# Mutating a nanobody against ribosomal protein bS20

The target was bS20, a protein of the bacterial small ribosomal subunit. The site spanned two helical stretches, an adjoining loop and the C-terminal residue.

Target sequence: MPNTKSAGRRMRNSARKQVRNTVVRTQVKTAVKKFRAAVESSLDTSPEVLRVAISTLDKAVKKGVIKRNTADRKKSRLTIALNKATAAAAAKK

Starting nanobody: DVQLVESGGGLVQAGGSLRLSCAASGFTIIDYYMYWGRQAPGKGREWVSGIGFFFPYPAYASSVKGRFTISRDNAKNTLYLQMNNLKPEDTALYYCARFRRRNGINYDYWGQGTQVTVSS

None of these binders was made or tested, and all structures and outcomes were computed. Numbering is sequential along each chain and follows no antibody scheme.

Initially, the binder's CDR3 lay along target residues Ser42 to Thr45 and reached Lys93. Aromatic side chains from CDR1, CDR2 and the framework covered the target around Leu50 and from Thr79 to Ala91. Every mutation was in the binder, and each trial began from the running best.

## Trial 1: Phe54Asp and Asn103Tyr

Phe54 rested against target Leu50 and Arg51, while Asn103 shared a backbone hydrogen bond with target Leu43. The variant scored below the starting design and was dropped. It had no reliable pose, but a charge beside Leu50 may have been unfavorable.

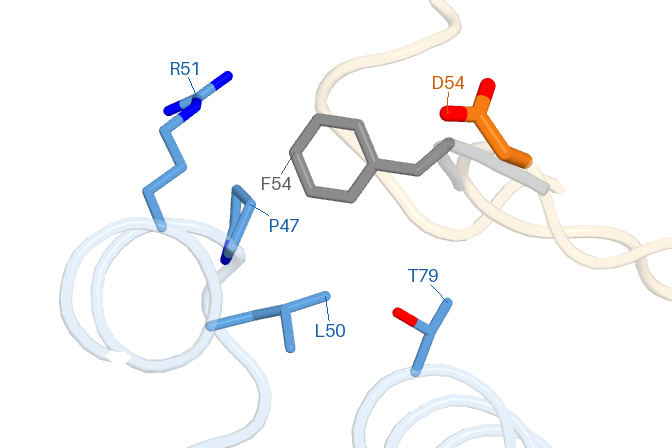
Phe54Asp laid onto the earlier pose, with the old side chain gray, the new one orange, and target Pro47, Leu50, Arg51 and Thr79 blue. Dashes in these pictures mark polar contacts in a single prediction; a bond that most other predictions lack is treated as absent in the text.

## Trial 2: Phe55Ile, Phe99Met and Arg100Leu

Phe55 touched target Thr79, Phe99 lay against Thr45, Thr86, Ala89, Ala90 and Lys93, and Arg100 grazed Thr45. The trio came out ahead in the prediction and became the running best.

Ile55 retained Thr79, Met99 kept every partner except Thr45, and Leu100 settled against target Ser46. Binder Tyr35 also reached Lys93. Slimmer nonpolar side chains may have fitted better, though no mutation could be credited alone.

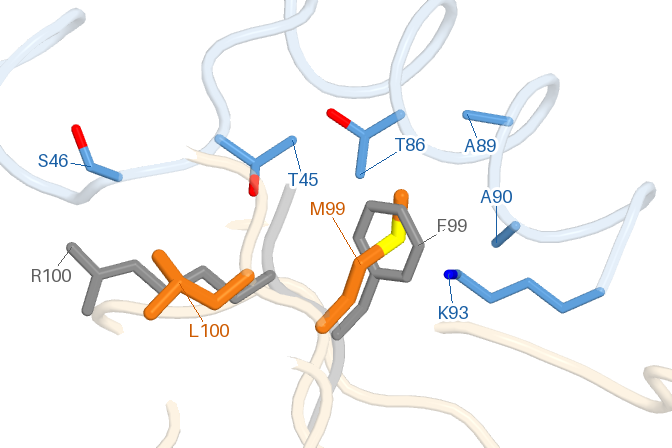
Phe99Met and Arg100Leu with target Thr45, Ser46, Thr86, Ala89, Ala90 and Lys93.

## Trial 3: Tyr57Trp and Asp108Gln

Tyr57 covered target Ile80, Asn83 and Lys84, and Asp108 formed a salt bridge with target Lys93. This pair scored far below the running best, with no dependable pose. Glutamine lacked the charge for that bridge, and tryptophan was possibly too bulky.

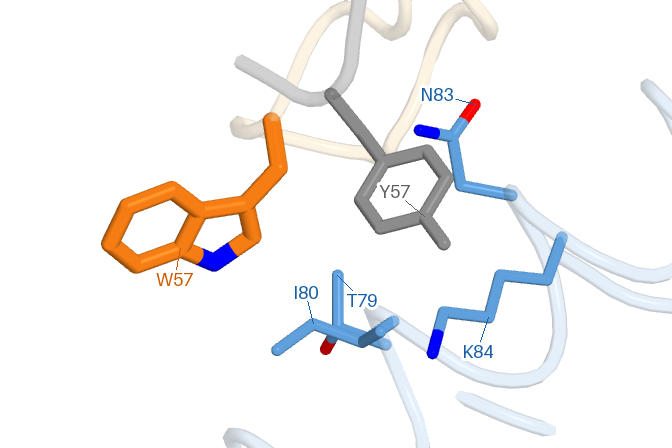
Tyr57Trp beside target Thr79, Ile80, Asn83 and Lys84.

## Trial 4: Phe53Asn, Leu100Asn and Arg101Gln

Phe53 touched target Leu82 and Thr86, with a backbone hydrogen bond to Asn83. Leu100 met target Ser46, while Arg101 touched Leu43 and hydrogen-bonded to Ser42 and Thr45. In the prediction, the variant fell far behind. It could not be placed confidently, perhaps because three amides offered too little packing surface.

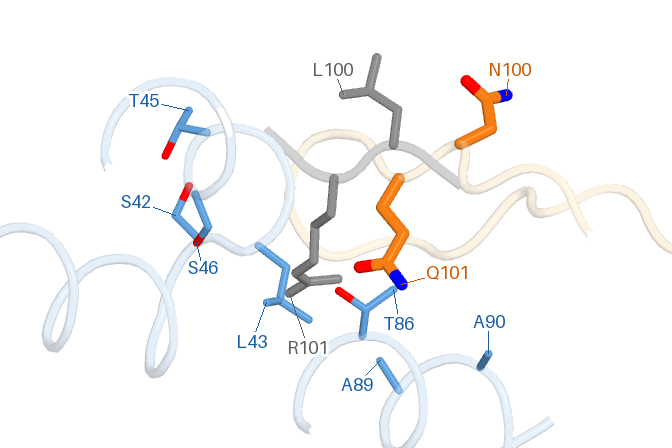
Arg101Gln and Leu100Asn near target Ser42, Leu43, Thr45 and Ser46.

## Trial 5: Asp31Ser and Tyr57Phe

Asp31 leaned on target Pro47, and Tyr57 on target Ile80, Asn83 and Lys84. The result was about level with the running best, which stayed in place. Ser31 only brushed Pro47, Phe57 kept Asn83 and Lys84, and binder Phe53 gained packing against Asn83. The tyrosine hydroxyl appeared dispensable.

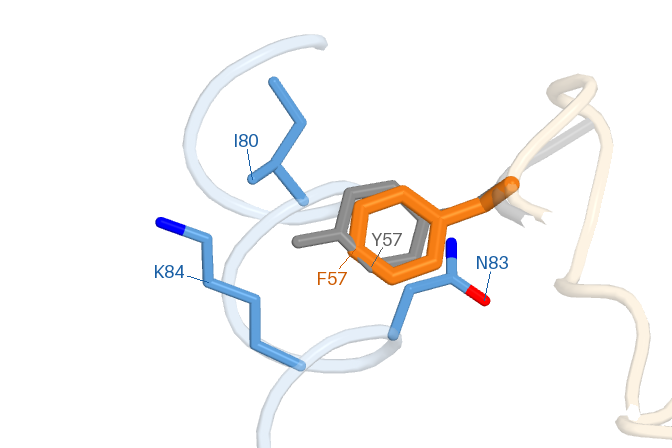
Tyr57Phe with target Ile80, Asn83 and Lys84.

## Trial 6: Tyr33Trp, Gly52Lys and Ile55Gln

Tyr33 sat on target Thr86, Ala87 and Ala90, Gly52 skimmed Asn83, and Ile55 touched Thr79. Together the mutations scored far below the running best. No trustworthy pose emerged, but enlarging positions 33 and 52 could have crowded the target helix.

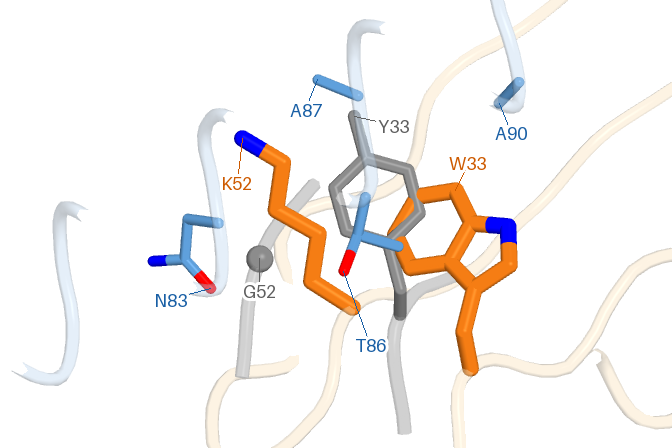
Tyr33Trp and Gly52Lys near target Asn83, Thr86, Ala87 and Ala90.

## Trial 7: Phe53Gln and Pro58Thr

Phe53 contacted target Leu82, Asn83 and Thr86, whereas Pro58 had no consistent partner. The variant scored above the running best, and both mutations were carried forward.

Gln53 kept the Leu82 contact and the backbone bond to Asn83, and added a hydrogen bond to the backbone of target Thr45. Binder Ile55 gained target Ile80. Glutamine plausibly helped by linking the target's helix and loop, although an indirect effect of Thr58 remained possible.

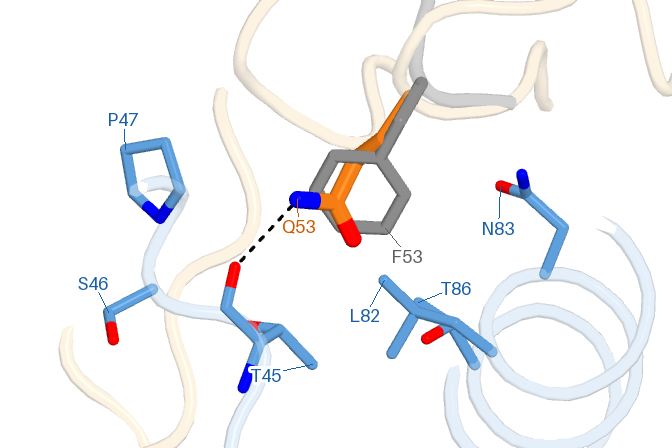
Phe53Gln among target Thr45, Ser46, Pro47, Leu82, Asn83 and Thr86.

## Trial 8: Asp31Tyr and Arg101Lys

Asp31 touched target Pro47 and formed a salt bridge with Arg51. Arg101 lay against target Leu43 and bonded to Thr45 through its own backbone. The prediction hardly moved, and neither mutation was kept.

Tyr31 retained Pro47 without the bridge, Lys101 reproduced those arginine contacts, and binder Ile55 lost target Ile80. Another long, basic residue seemed acceptable at 101.

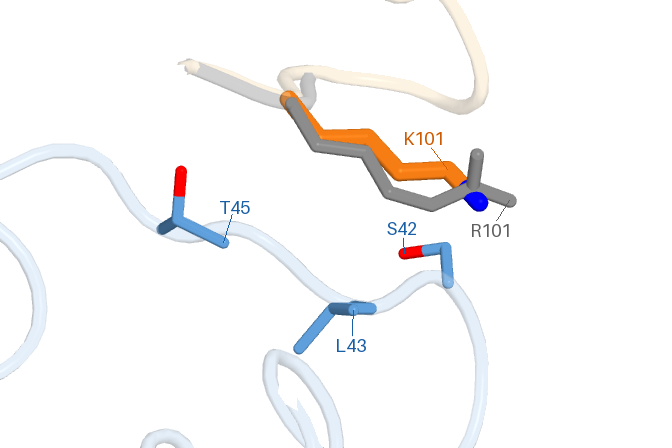
Arg101Lys beside target Ser42, Leu43 and Thr45.

## Trial 9: Asp31Thr and Leu100Phe

Asp31 engaged target Pro47 and Arg51, and Leu100 met target Ser46. This variant came out far behind in the prediction.

Thr31 lost the bridge and scarcely reached Pro47, while Phe100 stayed on Ser46. Binder Arg101 gained target Ala89, but Tyr35 and Met99 lost target Lys93, and Phe54 lost Pro47. Since trial 8 had tolerated losing the bridge, the bulky ring at 100 may have disturbed the fit.

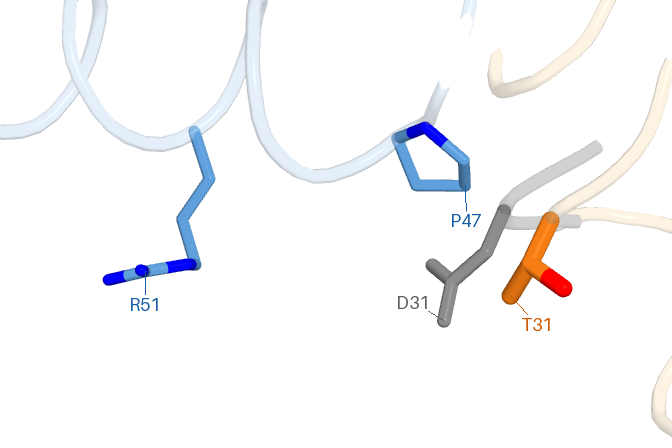
Asp31Thr with target Pro47 and Arg51.

## Trial 10: Ile55Tyr and Leu100Ser

Ile55 covered target Thr79 and Ile80, with Leu100 against target Ser46. The pair scored far below the running best.

Tyr55 kept both partners and added a backbone hydrogen bond to target Asn83, but Ser100 merely grazed target Thr45. Binder Arg102 lost Ser46, and Phe54 lost target Pro47. Serine was probably too small to support packing along the loop.

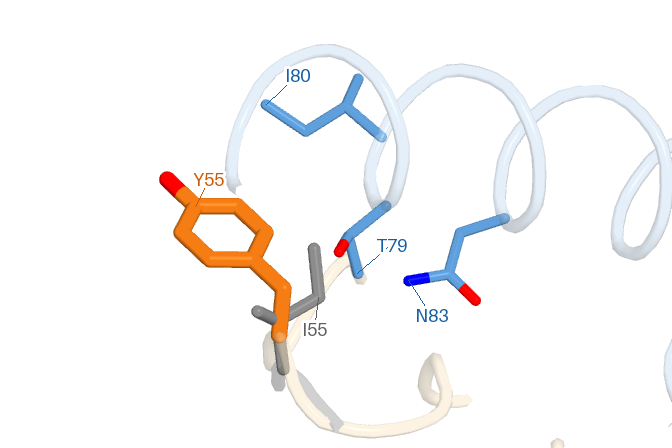
Ile55Tyr beside target Thr79, Ile80 and Asn83.

## Trial 11: Tyr32Val and Met99Asp

Tyr32 touched target Pro47, and Met99 spanned target Thr86, Ala89, Ala90 and Lys93. The prediction put this variant far behind and gave it no reliable pose. Burying a carboxylate against alanines would be costly, which offered one explanation.

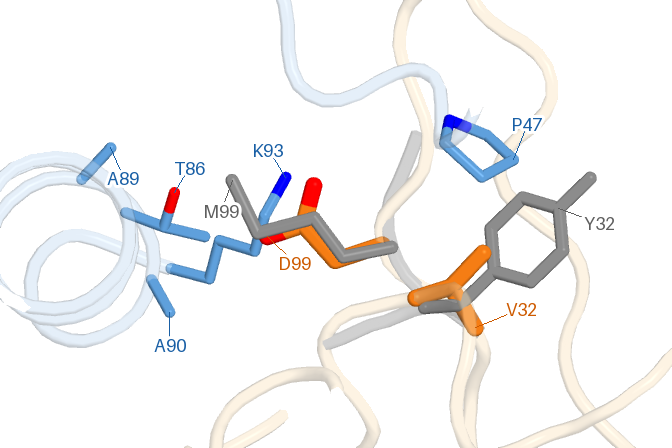
Met99Asp and Tyr32Val laid onto the earlier pose, with target Pro47, Thr86, Ala89, Ala90 and Lys93.

## Trial 12: Tyr35Glu, Ile55Val and Met99Asn

Tyr35 met target Lys93, Ile55 met Thr79 and Ile80, and Met99 covered the patch around target Ala90. The combination scored far below the running best.

The nanobody adopted a different pose, with Glu35 forming salt bridges to target Arg73 and Arg77. Asn99 brushed Arg77, and Val55 had no lasting contact. The new charge pairs apparently did not make up for the original packing.

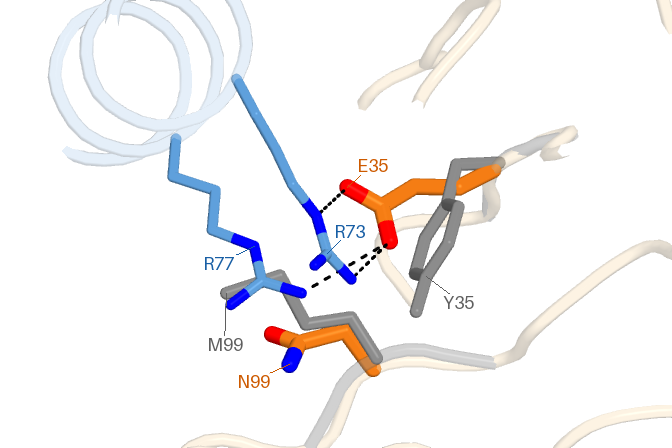
Met99Asn and Tyr35Glu near target Arg73 and Arg77, with the old binder laid onto the variant's pose.

## Trial 13: Tyr33Lys and Asp108Glu

Tyr33 lay over target Thr86, Ala87 and Ala90, while Asp108 paired with target Lys93. These mutations left the design far behind in the prediction, its placement uncertain. Glutamate preserved the charge, so lysine on a largely nonpolar patch was the likelier cause.

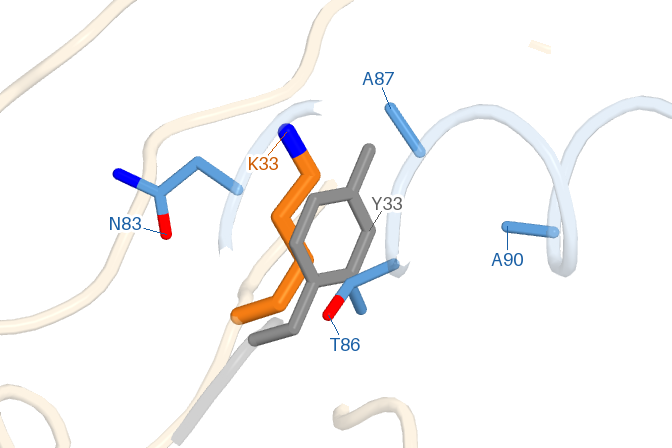
Tyr33Lys with target Asn83, Thr86, Ala87 and Ala90.

## Trial 14: Tyr32His and Arg101Tyr

Tyr32 rested on target Pro47, and Arg101 held target Leu43 and Thr45. The variant scored far below the running best.

His32 had no steady partner, and Tyr101 touched target Leu43 and Ala89 without bonding to Thr45. Binder Asn106 gained a hydrogen bond to target Lys93, but Asp31, Gln53 and Leu100 lost their respective links to target Pro47, Thr45 and Ser46. The ring at 101 may have displaced CDR3 from the loop.

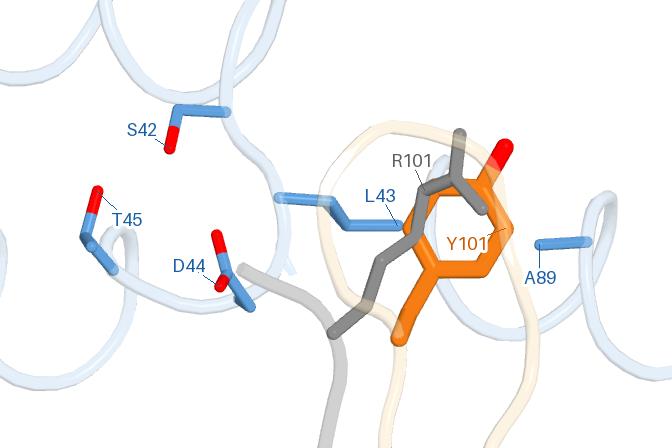
Arg101Tyr near target Ser42, Leu43, Asp44, Thr45 and Ala89.

## Trial 15: Phe54Leu and Arg102Lys

Phe54 touched target Pro47 and Leu50, and Arg102 touched target Ser46. The pair came out ahead in the prediction and became the running best. Leu54 kept only Leu50, while Lys102 just skimmed target Asp44. These sparser contacts did not explain the gain.

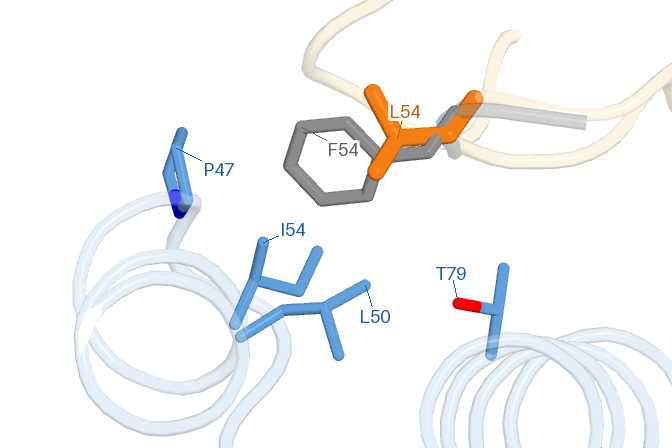
Phe54Leu among target Pro47, Leu50, Ile54 and Thr79.

## Trial 16: Asp31Ser and Asp108Asn

Asp31 contacted target Pro47 and bridged to Arg51, and Asp108 bridged to target Lys93. With both charges removed, the design scored far below the running best.

Ser31 hardly reached Pro47, and Asn108 had no stable contact. Binder Tyr35 and Met99 lost Lys93, and Leu100 lost target Ser46. Asp31Ser had been tolerated in trial 5, albeit in another background, which pointed toward Asp108Asn.

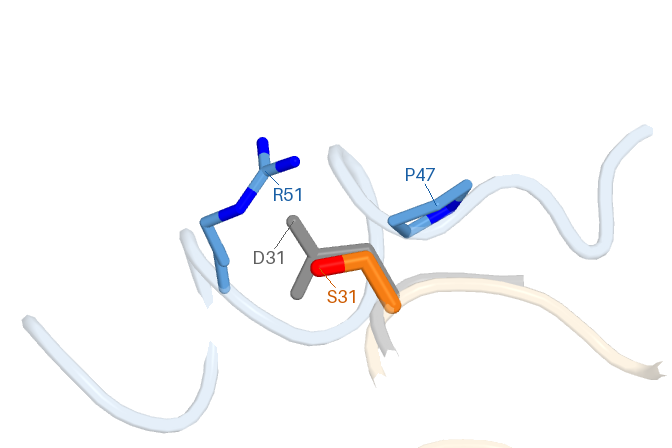
Asp31Ser beside target Pro47 and Arg51.

## The resulting design

The overall best came from trial 15 and scored far above the start. It carried Phe53Gln, Phe54Leu, Phe55Ile, Pro58Thr, Phe99Met, Arg100Leu and Arg102Lys.

Final sequence: DVQLVESGGGLVQAGGSLRLSCAASGFTIIDYYMYWGRQAPGKGREWVSGIGQLIPYTAYASSVKGRFTISRDNAKNTLYLQMNNLKPEDTALYYCARMLRKNGINYDYWGQGTQVTVSS

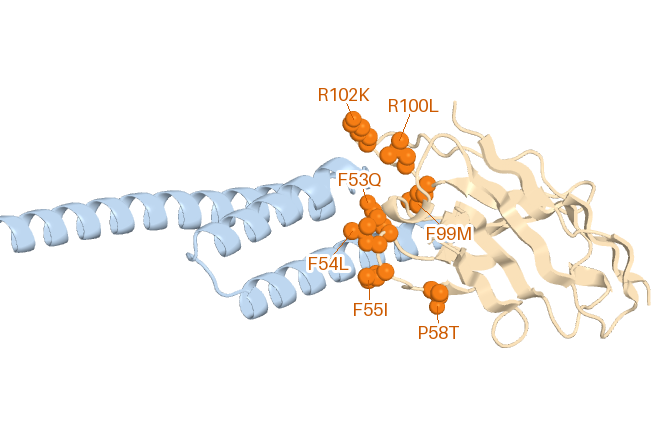
The final complex, with the target pale blue, the binder pale orange and the side chains that differ from the start as orange spheres.

## What bS20 wants from a binder

Along the target's C-terminal helix, the predictions favored uncharged packing from binder Tyr33, Trp47, Ile55 and Met99, with tyrosine or phenylalanine at 57. Target Lys93 was best met by a salt bridge from Asp108, supported by Tyr35 and Met99.

At the target loop, they favored Gln53 for hydrogen bonding, a medium-sized nonpolar residue at 100, and arginine or lysine at 101 with its backbone bonded to target Thr45. Nearby, binder Tyr32 and Leu54 suited target Pro47 and Leu50, while position 31 seemed more permissive.

The predictions disfavored variants that put charge at 33, 54 or 99, neutralized Asp108, made 100 small and polar, or placed rings at 100 or 101. Because mutations always came in groups, each of these preferences remained an inference.